The target was an Hpt (histidine phosphotransfer) domain-containing protein from Ramlibacter, possibly represented here by only one of its domains.

Target sequence: MTQLPPVVPGLDIERGLRQCGGRTPLYQALLRLYLQHSGGFGAELRGALARGDRAAAARMAHTLKGSSAQVGATRIEQLAAELESALRGQARVDDTLAQLAQLEPALSALLAALAPHLAPD

The site lay toward its N-terminus, on a mostly helical surface with adjoining loops, where charged and aliphatic side chains were interspersed. The binder was an antibody Fv with a heavy chain (HC) and a light chain (LC), each numbered sequentially rather than by an antibody scheme. Residues without a chain label belong to the target.

Starting design: VH: QVQLQQSGGGLVQPGGSMKIFCAASGFKIRDALADWVRQSPEKGLEWVAEISPAIVPEETYYAESVKGRFTITRDDSKSRMSLQMNSLRAEDTGIYYCSGFFSLNTYWGQGTTVTVSS VL: DIQLTQTPLSLPVSLGDQASISCRSSQSSPNPYVSKFFHWYLQKPGQSPKLLIYKVSNRESGVPDRFSGSGSGTDFTLKISSVEAEDLGVYFCSQEHDGITFGGGTKLEIK

A model of the two together, with the target as the first chain:
């Protein structure tokens, strides 16, 4: 049986569980979906920027912000919100790439911390 | 502004059926953990049913007193949830509130009265 | 099933008094992440319940400092340091654990 550890760096488990009504199996399902869908974010966002598609990049950041809020990944939520804001505004590409460079390692570390405790589907 | 607006309700005979509704504005009901809670003088506040956020496969949960008789559903296109109530009993009489938990905030509808009486 | 027992059922006060309301749960939560999912609501006549204190001791936005919550395990308390007229109404505790359980209510009223 796979269980959540007491502490997962970068994850506010109480917040995530509260949004699931305290139902651990529902929260575990939410975390599995997050792991499955968030791992490619960096590559997809860089691709969108390389083709000049800021609107697509902004939508990707928005999606990560929302899913991160749902699971309680508060650092990733914050970084995705800042990136979305910059992409919808007039930020230079260099500044958005610098923001992505902060977000990618934080996301990778969180997903690596989660994977051993969740069965893949 | 964020709001839950309820509709439906009224008088129904024992054994009858009724559907009540809760529409969200200012946020999408599908993003919330959403509940029905009822209130009566005899029982006070009593949780009735819950539906999960749409990011996971749909899960619904019911209090034992209503299992098999009540069905919570959600219509994402209208940002609305509903409670279908079948085989109604006098003890189902009360004020029914919808409630949503979204983005660390709890929201309540204004309440809808359901009266089950001959 | 978890049951929440509130005491007292009615709490008559004079304005300016300190008030204290207790809520006792019939069982401890076995899941440490949900043991703090304990909340207090105020319901005024003709209104829906409004969240006052969440997760034992955190005041909801706009709730005055005179409200404080405390407790752990099975015993939880709401205190009002100096009762004002706008504080009158019925207070409910709640616990989340696989659904929501509510206490029976405590009516705060003028002597």
């Amino acid at each position: 049986m796979t269980q959540l550890p007491p502490v997962v760096p970068g994850l506010d488990i109480e917040r995530g569980l509260r949004q699931c009504g305290g139902r651990t199996p529902l929260y575990q399902a939410l975390l599995r979906l997050y792991l499955q869908h968030s791992g490619g974010f960096g590559a997809e966002l860089r691709g969108a920027l390389a083709r000049g598609d800021r609107a697509a990049a902004a939508r990707m950041a928005h999606t990560l912000k929302g899913s991160s809020a749902q699971v309680g990944a508060t650092r990733i939520e914050q970084l995705a919100a800042e990136l979305e804001s910059a992409l919808r505004g007039q930020a230079r590409v260099d500044d958005t790439l610098a923001q992505l460079a902060q977000l990618e390692p934080a996301l990778s570390a969180l997903l690596a911390a989660l994977a051993p405790h969740l069965a893949p589907d | 502004q964020v709001q839950l607006q309820q509709s439906g309700g009224g008088l129904v005979q024992p054994g009858g059926s009724m559907k009540i509704f809760c529409a969200a504005s200012g946020f999408k009901i599908r993003d919330a953990l959403a509940d029905w809670v009822r209130q009566s003088p005899e029982k006070g506040l009593e949780w009735v049913a819950e539906i999960s956020p749409a990011i996971v496969p749909e899960e619904t949960y019911y209090a034992e007193s209503v299992k098999g008789r009540f069905t919570i559903t959600r219509d994402d296109s209208k940002s609305r949830m509903s409670l279908q109530m079948n085989s109604l009993r006098a003890e189902d009489t009360g004020i029914y509130y919808c409630s949503g938990f979204f983005s660390l905030n709890t929201y309540w509808g204004q309440g809808t009265t359901v009266t089950v009486s001959s | 099933d978890i049951q929440l027992t509130q005491t007292p059922l009615s709490l008559p006060v004079s304005l300016g008094d300190q008030a204290s309301i207790s809520c006792r749960s019939s069982q401890s939560s076995p899941n440490p992440y949900v043991s703090k999912f304990f909340h207090w609501y105020l319901q005024k006549p003709g209104q829906s319940p409004k969240l006052l204190i969440y997760k034992v001791s955190n005041r909801e936005s706009g709730v005055p400092d005179r409200f404080s919550g405390s407790g752990s395990g099975t015993d939880f308390t709401l205190k009002i340091s100096s009762v004002e007229a706008e504080d009158l109404g019925v207070y409910f505790c709640s616990q989340e654990h696989d659904g929501i359980t509510f206490g029976g209510g405590t009516k705060l009223e003028i002597k």

All structures and binding effects came from computation rather than measurement. Each mutant was compared with the baseline, the best design up to that point. The first baseline was the starting design, which could not be placed reliably on the target.

## Mutant 1: HC 54 and LC 31

HC Ala54→Asn + LC Asn31→His was predicted to be neutral. In CDR-H2, HC Asn54 found no consistent partner, while LC His31 in CDR-L1 only grazed Leu4. These polar side chains apparently offered little anchorage, and the baseline was retained.

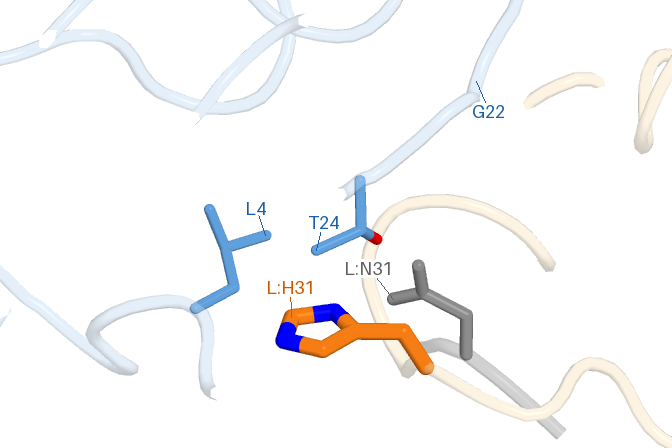
LC Asn31→His is shown near Leu4, Gly22 and Thr24, with the old side chain gray, the new one orange and target residues blue. These views use one predicted model apiece and draw its polar contacts as dashes; some don't hold up in repeat predictions, and the text doesn't count them.

## Mutant 2: LC 33

LC Tyr33→Arg, in CDR-L1, was computed to be unfavorable and was discarded. A flexible cation had replaced an aromatic ring, but neither design had a dependable binding mode, so no particular contact could account for the result.

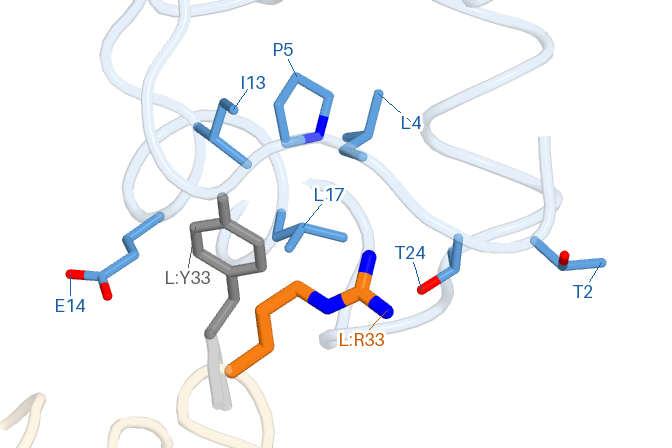
LC Tyr33→Arg is shown with target residues including Ile13, Glu14 and Leu17.

## Mutant 3: HC 33 and HC 106

For HC Leu33→Asn + HC Thr106→Gln, the predicted effect was negative. The mutations put amides into CDR-H1 and CDR-H3, and the placement of the Fv remained uncertain. Neither could be singled out as the cause, and neither was kept.

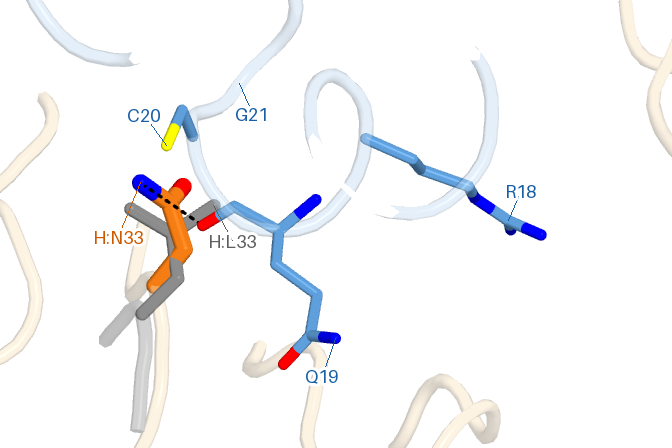
HC Leu33→Asn is shown beside Arg18, Gln19, Cys20 and Gly21.

## Mutant 4: HC 59

HC Glu59→Arg was predicted to be beneficial and became the baseline. The previously unsettled Fv now took a defined position, with this CDR-H2 arginine lying against Leu26. Its long aliphatic stem may have suited the leucine better than glutamate did, although the charge reversal could also have contributed.

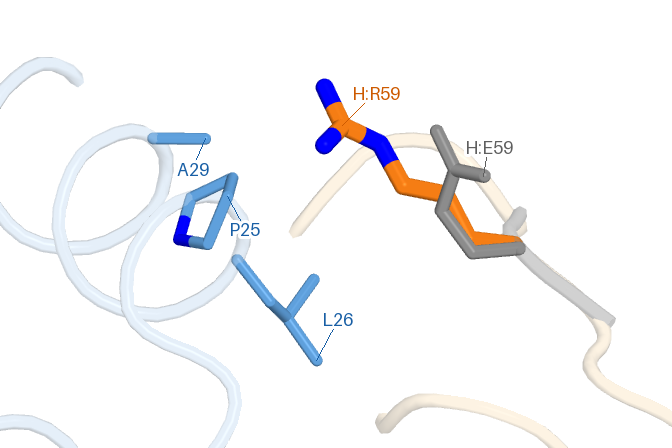
HC Glu59→Arg is shown with Pro25, Leu26 and Ala29.

## Mutant 5: LC 37

LC Phe37→Val gave no predicted change and was not adopted. The CDR-L1 phenylalanine had rested against Glu14, Leu17, Arg18 and Gly22, whereas the smaller valine merely brushed Gly22 and Thr24.

The Fv also shifted. HC Leu33 reached Arg23 and Leu26, and HC Pro53 met Leu26, while HC Ile55 left Ser67, HC Tyr61 left Arg23 and HC Leu104 left Arg15. The new packing may have offset what was lost.

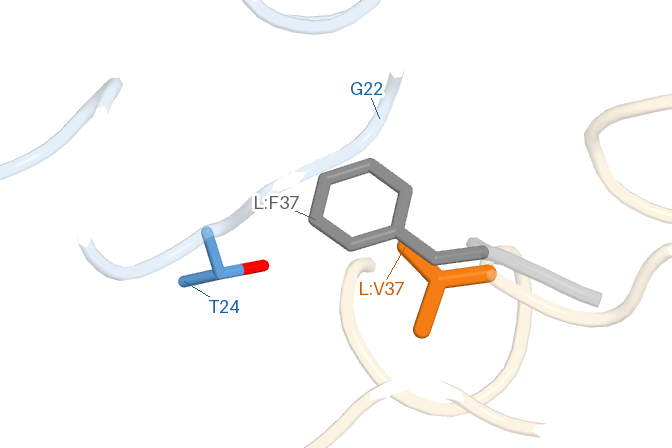
LC Phe37→Val is shown near Gly22 and Thr24, with the old binder superposed on the new pose.

## Mutant 6: HC 33 and HC 52

HC Leu33→Val + HC Ser52→Lys produced a large predicted loss and was rejected. In the baseline, HC Leu33 packed against Gln19 and Cys20, and HC Ser52 in CDR-H2 lightly touched Leu26. The mutant had no reliable pose. Shortening the leucine could have removed packing, and a long, charged lysine could have crowded Leu26, but the effects were not separated.

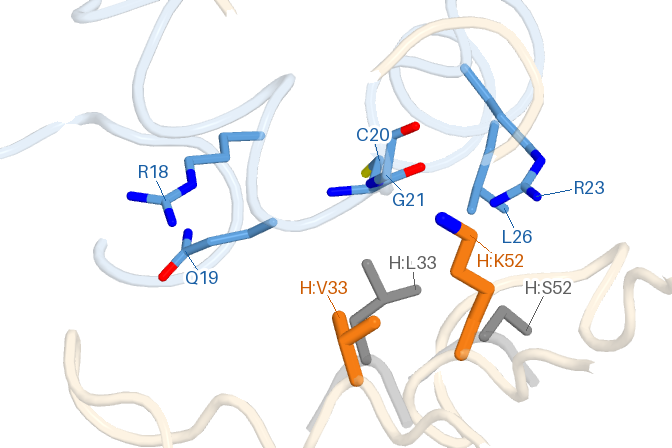
HC Leu33→Val + HC Ser52→Lys is overlaid on the baseline pose, near Gln19, Cys20, Arg23 and Leu26.

## Mutant 7: LC 39

LC His39→Asn was predicted to be deleterious, leaving the baseline unchanged. This CDR-L1 histidine had made only glancing contact with Arg18, yet its replacement left the binding mode unresolved. So light a contact did not readily explain the loss; the ring may instead have supported neighboring loops.

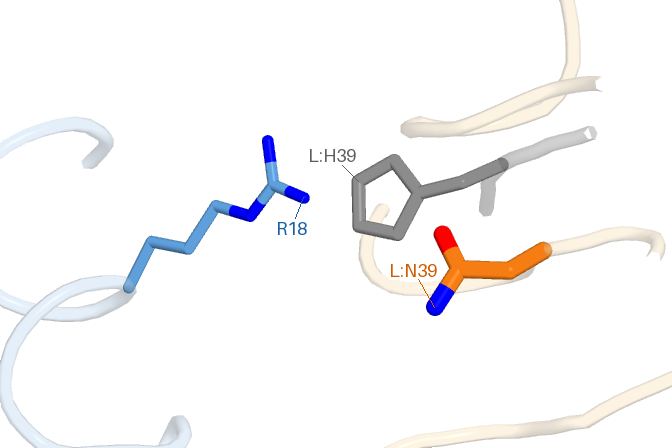
LC His39→Asn is shown next to Arg18.

## Mutant 8: HC 104

The predicted effect of HC Leu104→Ile was neutral, and leucine was retained. This CDR-H3 residue had packed against Arg15, which isoleucine only skimmed. The position seemed to tolerate either branching pattern, suggesting that close packing on Arg15 mattered little.

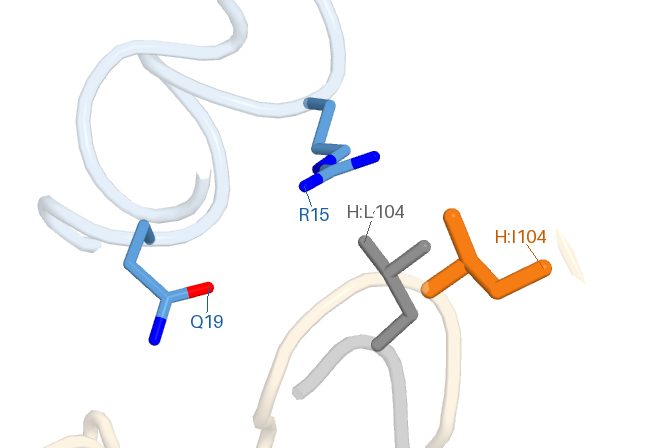
HC Leu104→Ile is shown with Arg15 and Gln19.

## Mutant 9: LC 37

LC Phe37→Tyr was computed to be neutral and was not carried forward. Tyrosine preserved the packing on Leu17, Arg18 and Gly22, exchanged Glu14 for Gly21, and hydrogen-bonded to the Arg18 backbone.

As the Fv moved, HC Leu33 gained Arg23 and Leu26, and HC Asp35 formed a salt bridge with Arg23. Meanwhile, HC Ile55, HC Tyr61 and HC Phe101 lost their contacts with Ser67, Arg23 and Arg18, respectively. The added polar interactions thus brought no net predicted benefit.

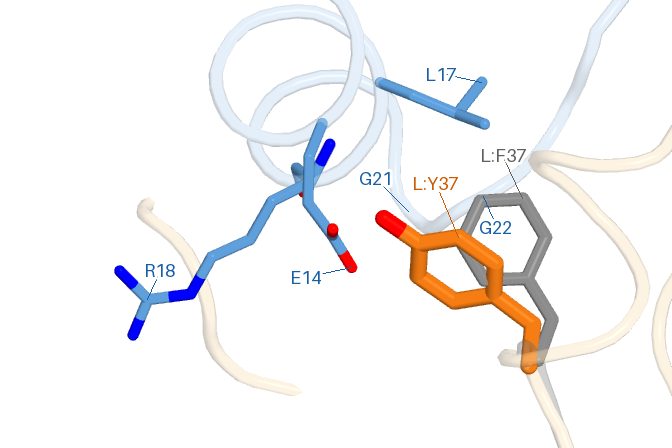
LC Phe37→Tyr is shown with Glu14, Leu17, Arg18, Gly21 and Gly22, the old binder being superposed on the new pose.

## Mutant 10: LC 33

LC Tyr33→Ala was computed to be strongly unfavorable and was discarded. The tyrosine had lain against Pro6, Ile13, Glu14 and Leu17 and hydrogen-bonded to the Pro6 backbone. With alanine, the Fv could no longer be placed with confidence. A methyl group presumably could not cover this largely hydrophobic patch, and it offered no hydrogen bond.

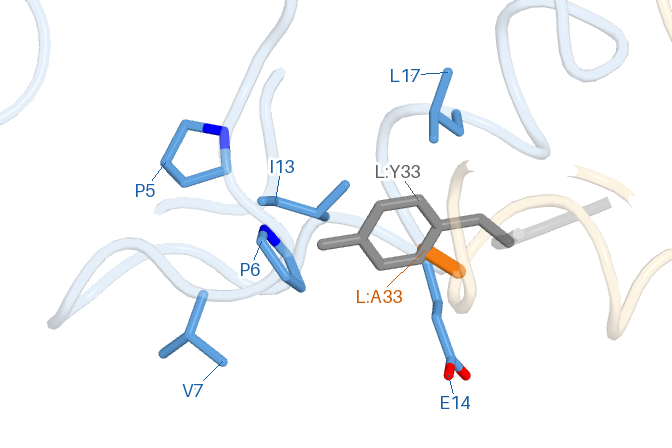
LC Tyr33→Ala is shown with target residues including Pro6, Ile13, Glu14 and Leu17.

## Mutant 11: HC 53 and LC 33

A large predicted loss followed HC Pro53→Asp + LC Tyr33→Lys, and neither mutation was kept. HC Pro53 in CDR-H2 had only brushed Gln19 and Gln70, whereas LC Tyr33 had supplied the packing and hydrogen bond just described. No dependable pose remained. Together with the arginine and alanine results, this suggested a need for the aromatic ring, although removing the proline might also have loosened CDR-H2.

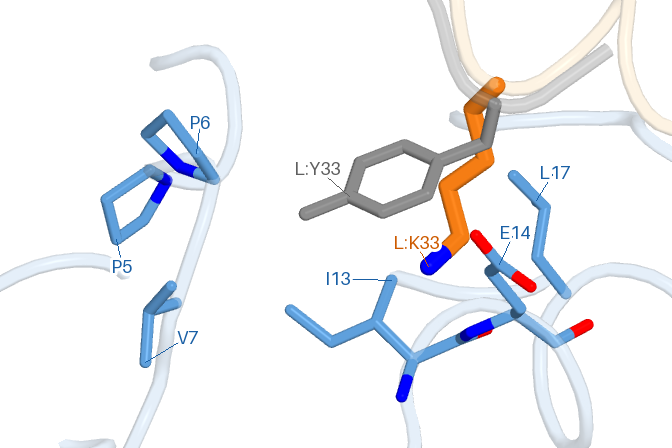
LC Tyr33→Lys is overlaid on the baseline pose, near Pro6, Ile13, Glu14 and Leu17.

## Mutant 12: LC 34

LC Val34→Tyr yielded a predicted gain and became the baseline. Valine in CDR-L1 had packed on Gly22, whereas the larger ring reached Thr24. The Fv shifted, bringing HC Leu33 onto Arg23 and Leu26 and pairing HC Asp35 with Arg23. HC Ile55 parted from Ser67, HC Tyr61 from Arg23 and HC Phe101 from Arg18.

The same exchanges had accompanied LC Phe37→Tyr without predicted benefit, so the advantage may have come from the new ring's packing rather than the shift alone.

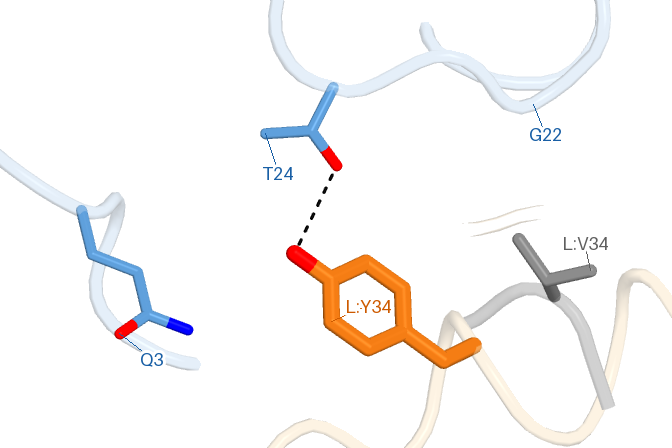
LC Val34→Tyr is shown with Gln3, Gly22 and Thr24.

## Mutant 13: HC 59

The reversion HC Arg59→Glu was predicted to be strongly deleterious, so arginine stayed. In the current baseline it formed a salt bridge with Asp121, despite lying near the like-charged Arg32. Glutamate left the Fv without a settled position. It might have complemented Arg32, but its shorter reach and possible repulsion from Asp121 apparently counted for more.

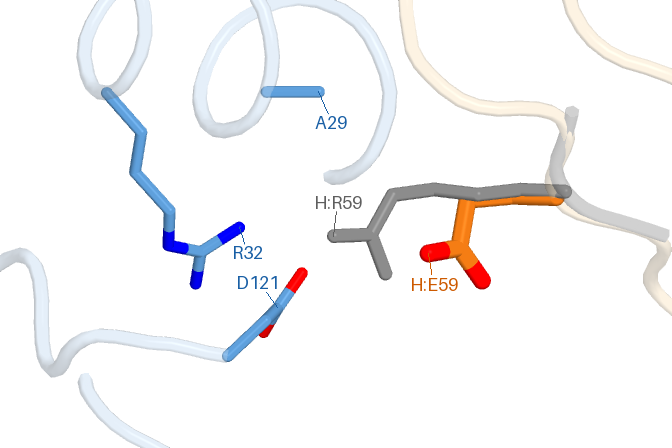
HC Arg59→Glu is overlaid on the baseline pose, with Ala29, Arg32 and Asp121.

## Mutant 14: LC 54 and LC 99

LC Tyr54→Gln + LC Gly99→Leu was computed to be favorable, and both mutations were carried forward. The framework tyrosine had grazed Arg18, and the CDR-L3 glycine had grazed Arg23. Neither replacement made a persistent target contact, and LC Lys55 lost its packing on Glu14. The contacts therefore left the improvement unexplained, and neither mutation could be credited alone.

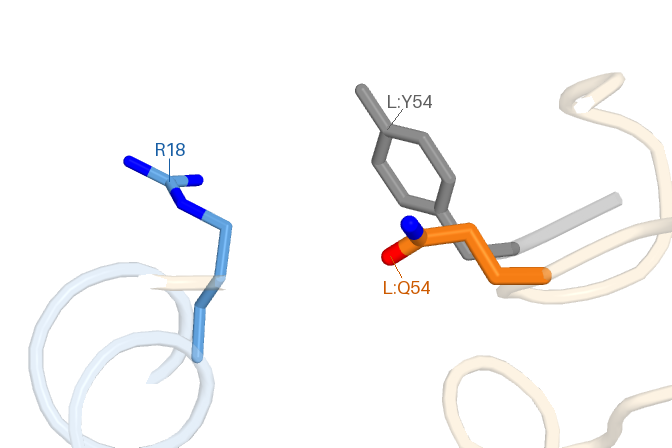
LC Tyr54→Gln is shown beside Arg18.

## Mutant 15: LC 35 and LC 99

The predicted effect of LC Ser35→Lys + LC Leu99→Tyr was positive, and both were adopted. Neither position, in CDR-L1 and CDR-L3 respectively, engaged the target consistently before or after. However, LC Glu96 now packed on Gly22 and LC Asp98 on Pro25. The pair may have acted indirectly, by adjusting how CDR-L3 was presented.

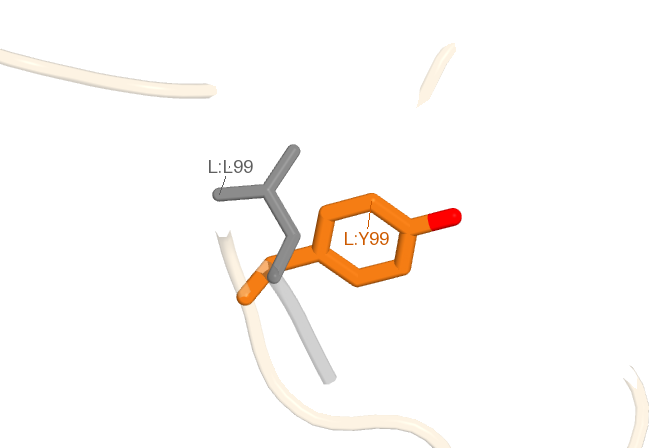
LC Leu99→Tyr is shown, with no target residue near enough to be drawn.

## The final design and the target's preferences

The last mutant was the best overall, with a large predicted gain over the start and a confidently modelled interface. It carried HC Glu59→Arg + LC Val34→Tyr + LC Ser35→Lys + LC Tyr54→Gln + LC Gly99→Tyr.

Final design: VH: QVQLQQSGGGLVQPGGSMKIFCAASGFKIRDALADWVRQSPEKGLEWVAEISPAIVPERTYYAESVKGRFTITRDDSKSRMSLQMNSLRAEDTGIYYCSGFFSLNTYWGQGTTVTVSS VL: DIQLTQTPLSLPVSLGDQASISCRSSQSSPNPYYKKFFHWYLQKPGQSPKLLIQKVSNRESGVPDRFSGSGSGTDFTLKISSVEAEDLGVYFCSQEHDYITFGGGTKLEIK

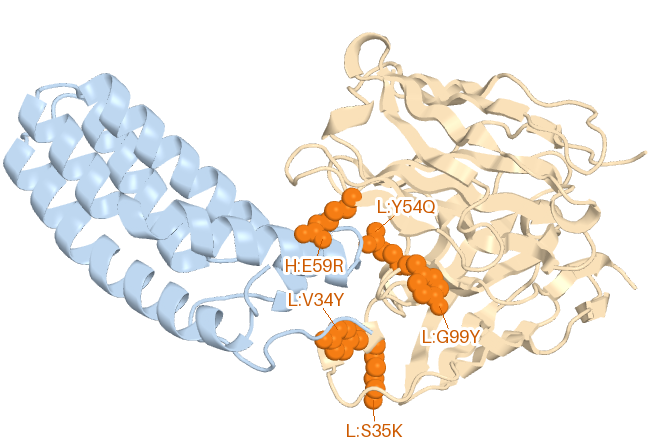
The final complex is shown with the target pale blue, the binder pale orange and side chains differing from the start as orange spheres.

The predictions most clearly favored tyrosine at LC 33, covering Ile13, Glu14 and Leu17, and arginine at HC 59, which finally packed on Ala29 near Arg32. They also preferred tyrosine to valine at LC 34, although it made no steady contact in the final model, and histidine to asparagine at LC 39.

The modelled interface further suggested a need for nonpolar cover and complementary charge, though most of these contacts were not tested individually. HC Leu33, HC Pro53, HC Ile55, HC Val56 and HC Pro57 together covered Leu26, Ala29, Leu30 and Leu33, while HC Phe101 lay across Gln19, Cys20 and Gly21. Arg23 formed salt bridges with HC Asp35, HC Glu50 and LC Glu96, and Glu14 with LC Lys36 and LC Lys55. LC His97 added a backbone hydrogen bond to Thr24.

LC 37 and HC 104 tolerated the substitutions tried. The predictions argued against small or cationic residues at LC 33 and glutamate at HC 59 and, less conclusively because the mutations were paired, against replacing HC Leu33, HC Ser52 or HC Pro53.